# Editing a nanobody against an SseB N-terminal domain protein

The site on this bacterial target, an SseB protein N-terminal domain-containing protein, posed a mixed chemical problem. Nonpolar side chains from strands, a helix and a loop lay among numerous carboxylates, so a binder had to cover a hydrophobic patch while accommodating charged groups that are costly to strip of water. All structures and outcomes described here were computed predictions, with no experimental check.

Target sequence: MDFDQLVAEAQFGQSKTGEHALWKAALTLDRWYFLGAGQDDDVEPMFAQHDGKTHLLAFTDEDRAQAMAEQLEQRSGSRPAILHMDVPDAIDYLRVLDEDGQVAGVHFNNGAHAFGESLVNIIEMSKRYRG

Starting nanobody (VHH) sequence: QVQLVETGGGLVQAGGSLRLSCAASGRSIRTFTLAWFRQAPGTEREFVALISKDGSASYADSVKGRFVISRDNDKNMAYLQMNSLKSEDTAIYYCGAGVAFGGTQSRRADKYHYWGQGTQVTVSS

Modelled complex:
């Protein structure tokens, strides 16, 4: 599954069909990947700011997470851990974040082909594609 | 929303046994790590035991060998079998549920997202 191409098609088409295909692909993955901040038993996934709002930083595959971890290591001298969740587990985590009210959405794949959505909308889409 | 309700607390003599139950409703517990914490007056919640979604268990040193945590995903239940009870075990016992990232298991209370209201265990001399 080429997520860069799916993002490009969603952007250029400016259509619900392209966005549907992108999110169906993301939500039918086996796992999502994240970067871990902290140490030992106090590890949390990393978040990013987008439009003044906090988003969970996520990746559609491990290679993208590793590339971001390497960039952060070069800047700070410390490499964040790579975390993962099966997608059903991740959706349960998004429900927790939504109930807490401090996180607005998820930001996938950072960079030129990043894509994101609100927690509520991702949770709703998950009911369609995973049941 | 996940709701957790603990039962099975009570008064028991030192050396005795007690089995706590944690009934979950709202959603399945299959994706959660489940834990028991306890709190005596004037203290913070203290980790007792956890059981991951795959059944791996971990225990505080103070209860290791005496307490056994288990889960029954089909019944949406967690359990804490407490044997060889001591007066130091007197506390309110809380069941917690949290989502864990691959391979991480936390003994920190702030990593658990849902909690029951607790059940009192009192161990008399």
């Amino acid at each position: 599954m080429d997520f860069d191409q799916l993002v490009a098609e969603a952007q250029f088409g400016q259509s619900k069909t392209g966005e549907h295909a992108l999110w169906k692909a993301a939500l039918t993955l086996d796992r999502w990947y994240f970067l871990g901040a902290g140490q030992d038993d106090d590890v949390e996934p990393m978040f990013a700011q987008h439009d003044g709002k906090t988003h969970l930083l996520a990746f559609t595959d491990e290679d993208r997470a590793q590339a971001m971890a390497e960039q952060l290591e070069q800047r700070s001298g410390s490499r964040p851990a790579i975390l993962h969740m099966d997608v059903p587990d991740a959706i349960d985590y998004l429900r927790v974040l939504d109930e807490d009210g401090q996180v607005a959405g998820v930001h996938f794949n950072n960079g030129a082909h990043a894509f994101g959505e609100s927690l509520v909308n991702i949770i709703e889409m998950s009911k369609r594609y995973r049941g | 929303q996940v709701q957790l309700v603990e039962t099975g607390g009570g008064l028991v003599q030192a050396g005795g046994s007690l089995r706590l139950s944690c009934a979950a409703s709202g959603r399945s517990i299959r994706t959660f790590t489940l834990a028991w914490f306890r709190q005596a007056p004037g203290t913070e919640r203290e980790f007792v035991a956890l059981i991951s979604k795959d059944g791996s268990a971990s225990y505080a040193d103070s209860v290791k060998g005496r307490f056994v945590i288990s889960r029954d995903n089909d019944k949406n239940m967690a359990y804490l079998q407490m044997n060889s009870l001591k007066s130091e075990d007197t506390a309110i016992y809380y069941c917690g549920a949290g989502v864990a990232f691959g391979g991480t298991q936390s003994r920190r209370a702030d990593k658990y997202h849902y909690w029951g209201q607790g059940t009192q265990v009192t161990v008399s001399s």

Residues were numbered sequentially along each chain, not by an antibody scheme. In the starting model, the binder's third complementarity-determining loop (CDR3) supplied most of the interface, reaching from the target's acidic Asp40–Glu44 loop across the hydrophobic patch to the helix bearing Val96 and Glu99. CDR1 and CDR2 met the target's Asp86, Asp89 and Asp92. Each step was made on and compared with the baseline, meaning the most favorable design up to that point.

## 1. Y114E

The Y114E change was predicted to hurt binding severely. In CDR3, Tyr114 had rested against target Val96 and Glu99 and formed a hydrogen bond with the latter. The variant could not be placed reliably on the target, plausibly because glutamate removed the ring and brought a negative charge toward Glu99. The edit was discarded.

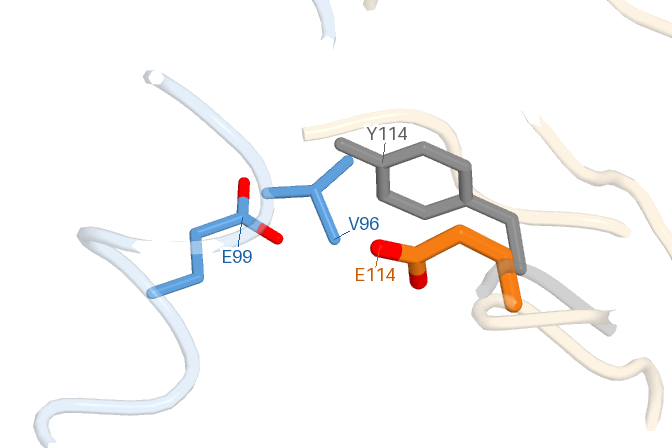
Y114E is shown near target Val96 and Glu99, with the old side chain in gray, the new one in orange and target residues in blue. Here and below, any dashes link polar atoms that lie close in one sampled model; the text follows the consensus of the predictions, so the two can differ.

## 2. S106R

S106R likely left complex formation unaffected, according to the prediction. Ser106 in CDR3 had hydrogen-bonded to the backbone of target Asp41, whereas arginine only grazed Asp41, Val43 and Glu44. Binder Lys111 also lost its salt bridge to target Asp42. The added charge found no firm partner in the acidic loop, and serine was retained.

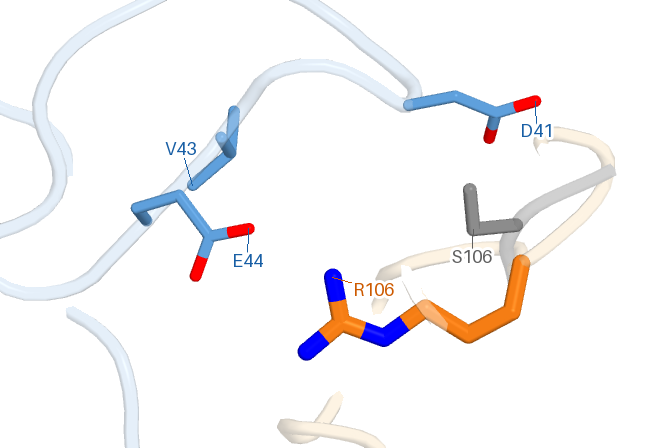
S106R is shown beside target Asp41, Val43 and Glu44.

## 3. F101Y

With F101Y, predicted binding stayed about where it was. Phe101 in CDR3 had occupied the hydrophobic patch formed by target Phe34, Pro45, Leu83, Met85 and Tyr93. Tyrosine kept these contacts except that with Phe34, suggesting that the shared ring did the work and the hydroxyl added little. The baseline was unchanged.

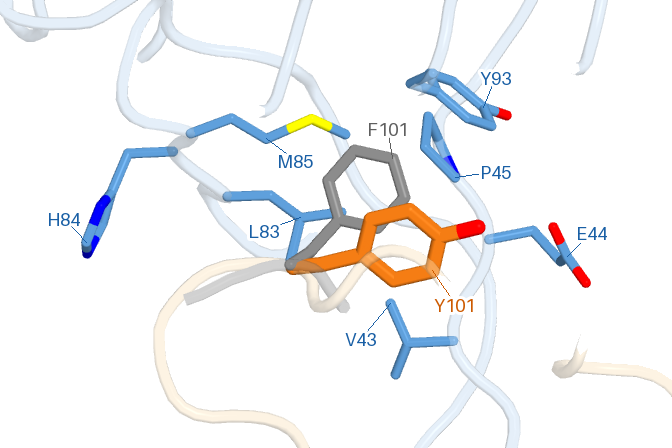
F101Y is shown among target residues including Pro45, Leu83, Met85 and Tyr93.

## 4. V99T/Y114F

The V99T/Y114F change greatly weakened predicted binding and was dropped. Val99 in CDR3 had nestled against target Met85, Asp92 and Tyr93. Threonine introduced a hydroxyl into that largely nonpolar contact, while phenylalanine at binder position 114 removed a hydroxyl suited to bonding with target Glu99. No dependable complex emerged, and either edit could have been responsible.

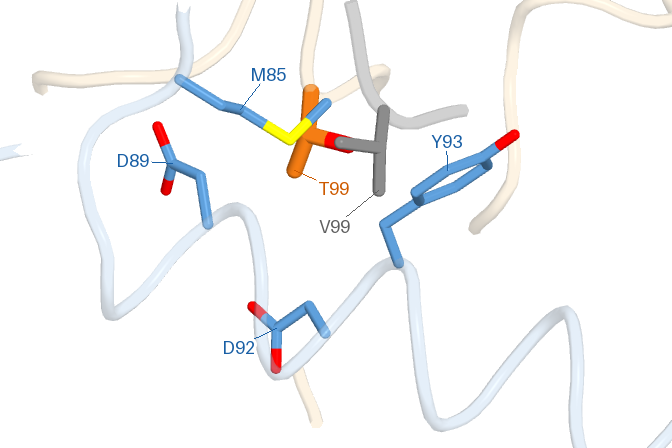
V99T is shown with target Met85, Asp89, Asp92 and Tyr93.

## 5. S106R/Y114N

S106R/Y114N was predicted to disfavor complex formation strongly. The binder's placement became uncertain, and neither edit was kept. Because S106R alone had been tolerated, Y114N was the likelier cause, although it was not tested separately. Asparagine was probably too short to reproduce the tyrosine's contacts with target Val96 and Glu99.

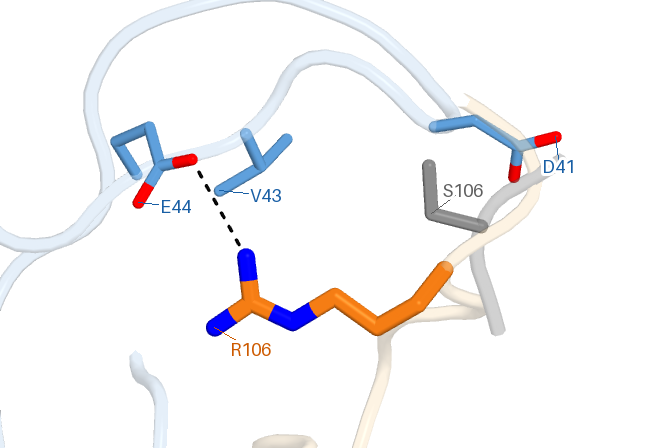
The S106R edit of this pair is shown near target Asp41, Val43 and Glu44.

## 6. R27Y/H113L

When it came to R27Y/H113L, modelled binding got far worse. Arg27 in CDR1 had formed a salt bridge with target Asp92 while lying against the like-charged Arg95, and His113 in CDR3 had leaned on target Val96. Tyrosine removed the possible repulsion but also the charge needed for the bridge. With no trustworthy structure and both positions changed, the cause remained unresolved, and the baseline stood.

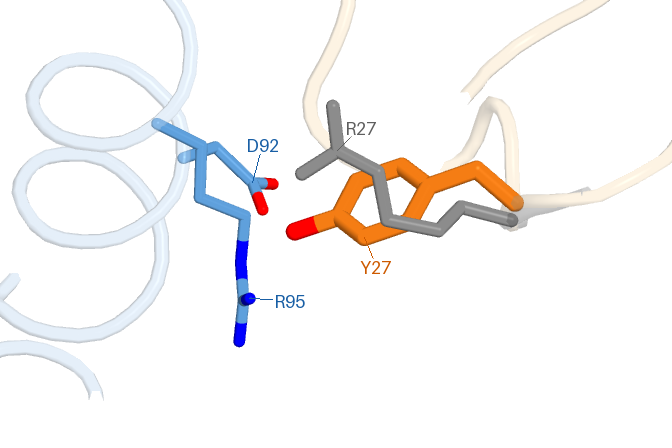
R27Y is shown near target Asp92 and Arg95, with the variant superimposed on the baseline's pose.

## 7. F101W/R108G

The F101W/R108G change hurt computed binding badly and was rejected. Arg108 in CDR3 had lain along target Asp41 and Asp42, pairing its charge with Asp42. Glycine could supply neither interaction, and the bulkier tryptophan at binder position 101 may have crowded the hydrophobic patch. The modelled complex was too uncertain to distinguish these explanations.

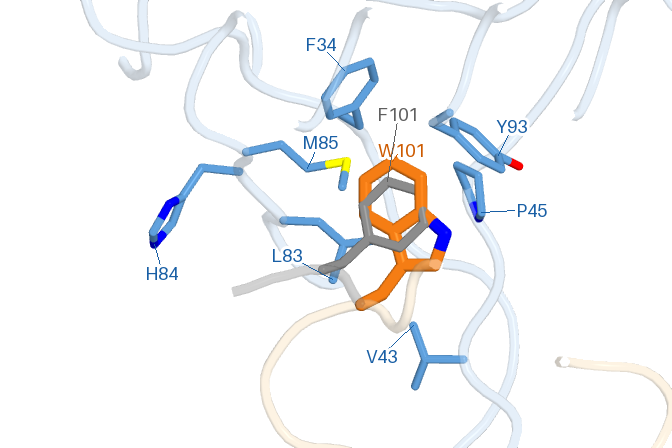
F101W is shown among target residues including Phe34, Pro45, Leu83, Met85 and Tyr93.

## 8. H113V

H113V likely disfavored complex formation, and by a large predicted margin. Binder His113 had contacted target Val96, so a nonpolar replacement was chemically plausible, yet the variant had no well-defined bound arrangement. The shape or polarity of histidine may have mattered in ways that this contact did not reveal. Histidine was retained.

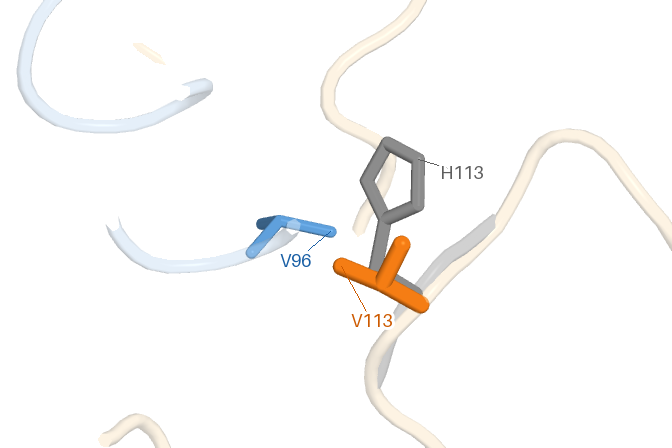
H113V is shown beside target Val96, with the variant overlaid on the baseline's pose.

## 9. F101I/H113Y

With F101I/H113Y, predicted binding deteriorated sharply. The pair replaced the binder's flat ring in the hydrophobic patch with a branched chain and enlarged its ring beside target Val96. The new contacts could not be established, and this step alone did not apportion the loss. Neither edit was carried forward.

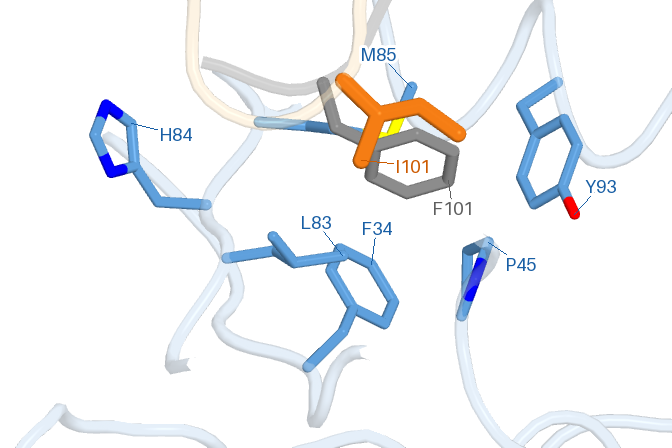
F101I is shown with target Phe34, Pro45, Leu83, His84, Met85 and Tyr93.

## 10. Y114S

The Y114S change was computed to be very damaging to binding and was set aside. Serine retained a hydroxyl but presumably lacked both the reach to bond with target Glu99 and the surface to cover Val96. No credible binding geometry remained. Together with step 1, this suggested that losing the tyrosine was costly even without added charge repulsion.

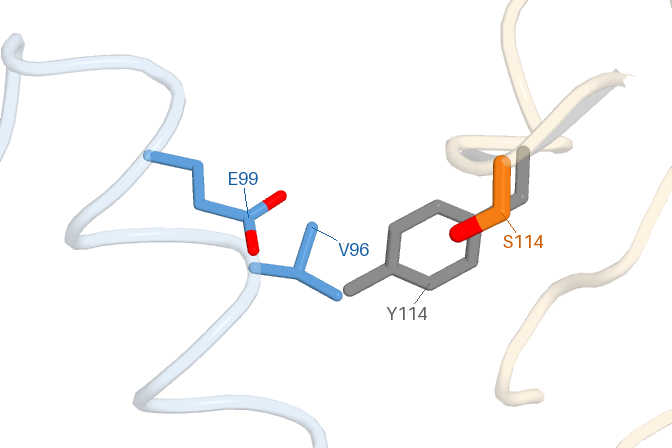
Y114S is shown near target Val96 and Glu99.

## 11. F101R

F101R was expected, from the modelling, to disfavor complex formation heavily. Although the target's acidic loop lay nearby, the direct partners of binder Phe101 had been largely nonpolar. Burying a charged guanidinium among them was probably expensive, though the variant gave no reliable structure to confirm this. Phenylalanine stayed.

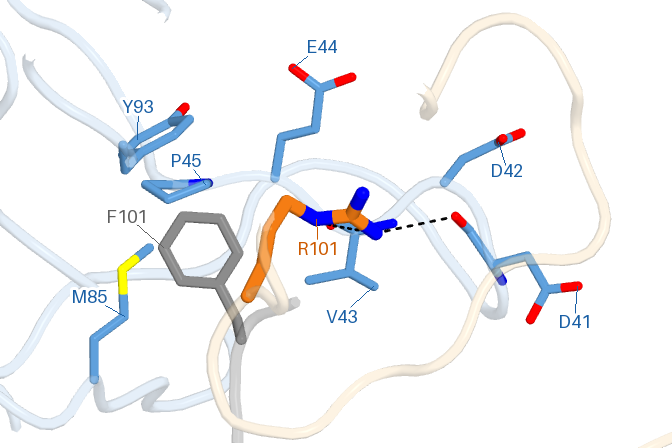
F101R is shown with the target's Asp41–Pro45 loop segment, Met85 and Tyr93.

## 12. G102R

In the case of G102R, predicted binding got better. Gly102 in CDR3 had made a backbone-to-backbone hydrogen bond with His84 on a target strand. Arginine preserved that bond and added packing against His84, while binder Arg107 gained a backbone hydrogen bond to target Asp41.

These gains, perhaps aided by positive charge near target Asp86, apparently outweighed the loss of binder Phe101's contact with target Tyr93 and binder Lys111's salt bridge to target Asp42. The G102R variant became the baseline.

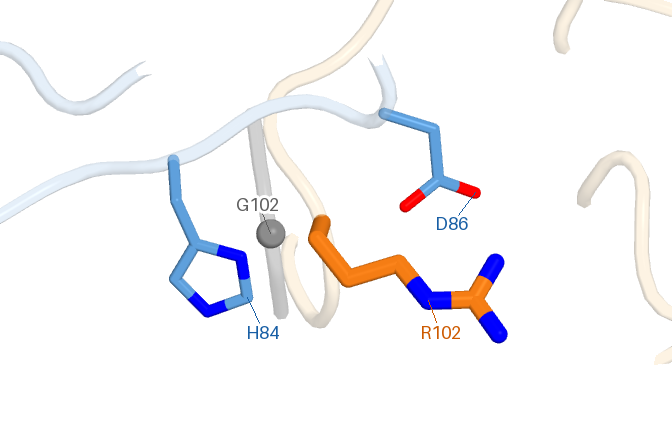
G102R is shown beside target His84 and Asp86.

## 13. H113F

The H113F change hurt predicted binding severely and was not adopted. Phenylalanine offered target Val96 a flat ring, as histidine had, but the binder no longer settled into a convincing position. Since valine had also fared poorly, neither hydrophobicity nor aromaticity appeared sufficient. A role for the polar imidazole was possible, but the contacts did not establish one.

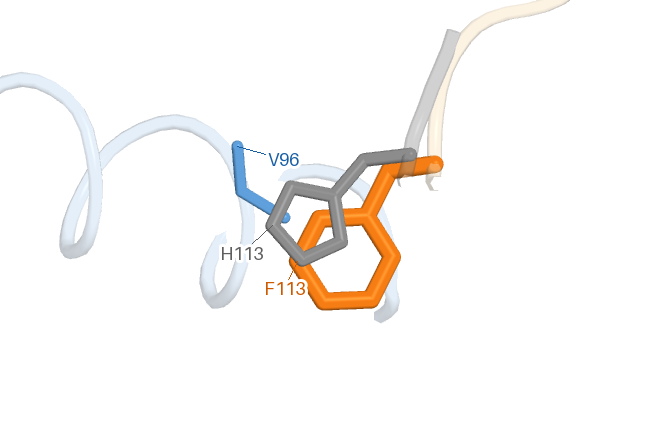
H113F is shown next to target Val96.

## 14. F101Y/Q105L

F101Y/Q105L likely disfavored complex formation, with a large computed loss and no dependable bound structure. Binder Phe101 had sat in the hydrophobic patch, whereas Gln105 in CDR3 had only brushed target Asp41. Leucine may have suited that acidic loop poorly, but F101Y had been tolerated only before G102R was present, so neither edit could be singled out. Both were dropped.

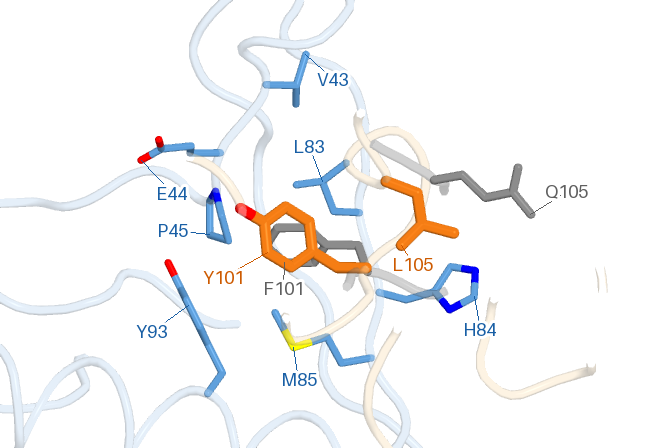
The F101Y/Q105L variant is shown with target residues including Pro45, Leu83, Met85 and Tyr93.

## 15. F101I

With F101I alone, modelled binding got much worse. Binder Phe101 had contacted target Phe34, Pro45, Leu83 and Met85 in this baseline, whereas the isoleucine variant could not be positioned with any certainty. The patch therefore seemed to need the breadth of a ring as well as nonpolar character. The baseline was kept.

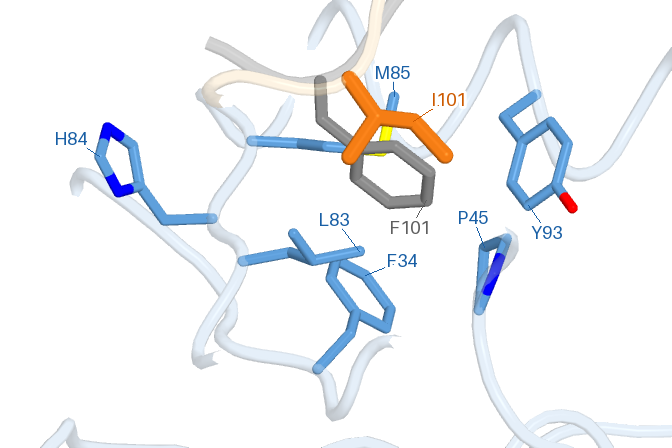
F101I is shown amid target Phe34, Pro45, Leu83, His84, Met85 and Tyr93.

## 16. G98R

The G98R change was predicted to help binding. Neither glycine nor arginine at this CDR3 position made persistent contact with the target. Elsewhere, binder Phe101 regained target Tyr93, and binder Lys111 came to lie against target Glu44 while shifting a hydrogen bond from the backbone of Val43 to that of Asp42. The benefit was presumably indirect, arising from loop conformation or longer-range attraction to the acidic surface. G98R joined G102R in the baseline.

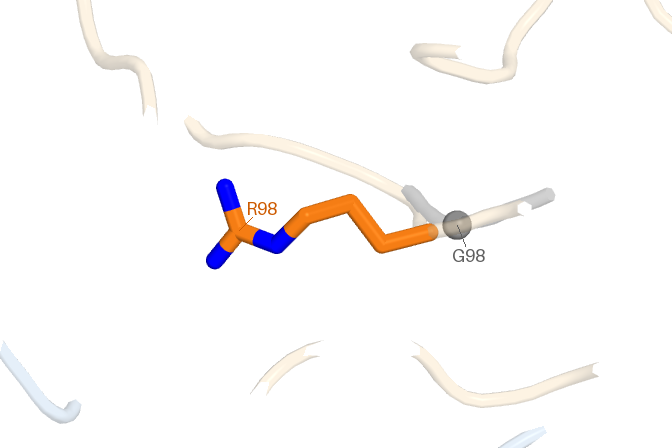
G98R is shown with no target residue near enough to be drawn.

## 17. T31S/S56D

T31S/S56D likely favored complex formation, as judged by the prediction. Thr31 in CDR1 had touched Asp89 and Asp92 on the target helix but hydrogen-bonded only to Asp92. Serine kept that packing and bonded to both, perhaps because its hydroxyl could turn more freely. Position 56 in CDR2 had no lasting target contact before or after, although its contribution could not be excluded. Both edits entered the baseline, despite binder Lys111 losing its hydrogen bond to the backbone of target Asp42.

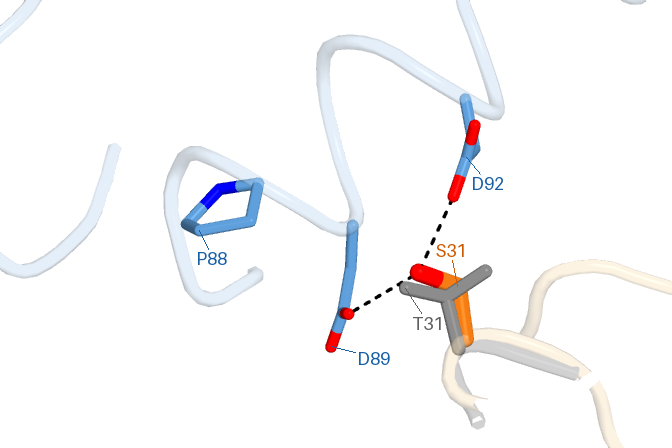
T31S is shown beside target Pro88, Asp89 and Asp92.

## 18. S106K

When it came to S106K, predicted binding got worse. Lysine preserved serine's packing and hydrogen bond at target Asp41 and added a bond to the backbone of Val43. However, binder Arg108 lost its packing against target Asp41 and Asp42, as did binder Lys111 against Asp42. As with S106R, a long cationic side chain appeared to disturb neighbors already engaged with the loop. Serine was retained.

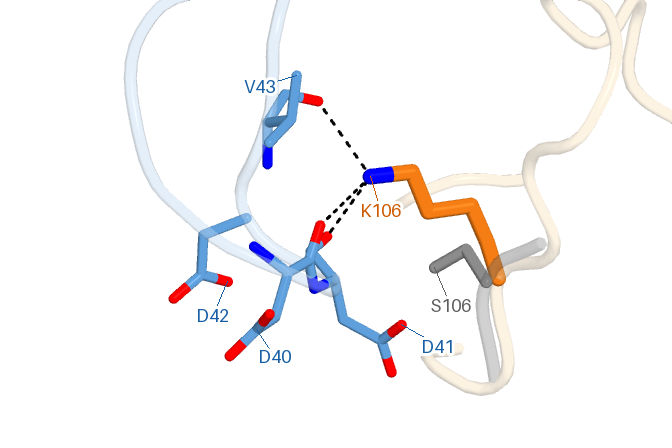
S106K is shown with target Asp40, Asp41, Asp42 and Val43.

## The resulting design

The best design overall carried T31S/S56D/G98R/G102R. It was predicted to bind far better than the starting nanobody, and its interface was modelled with confidence. In that model, binder Arg102 also formed a salt bridge with target Asp86, and binder Arg27 paired with target Glu99 as well as Asp92.

Final sequence: QVQLVETGGGLVQAGGSLRLSCAASGRSIRSFTLAWFRQAPGTEREFVALISKDGDASYADSVKGRFVISRDNDKNMAYLQMNSLKSEDTAIYYCGARVAFRGTQSRRADKYHYWGQGTQVTVSS

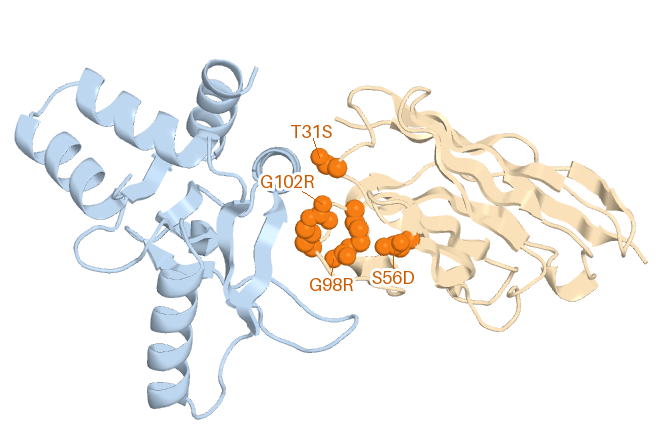
The whole final complex is shown with the target in pale blue, the binder in pale orange and the side chains that differ from the start as orange spheres.

## What the predictions favored

At the center of the interface, the predictions favored a phenyl ring at binder position 101, with Val99 alongside it on the hydrophobic patch. Tyrosine at 101 was tolerated as a lone edit to the starting design, whereas isoleucine and arginine were strongly disfavored. Near target Val96 and Glu99, binder His113 and Tyr114 were best left intact, since every variant that altered either fared far worse, although several carried another edit.

Around this core, the favored binder met the target's carboxylates with Arg27, Lys53, Arg108 and Lys111, and placed small hydroxyl side chains at positions 31 and 106. The benefit of Ser31 was seen only together with Asp56. The gains traceable to single edits came from replacing CDR3 glycines with arginine, at 102, where the backbone bond to target His84 survived, and at 98, away from direct contact.

Added positive charge was thus useful only at particular positions. The predictions argued against putting it in the hydrophobic patch, against lengthening binder Ser106 into a basic residue, and against giving up the rings at binder positions 101, 113 and 114.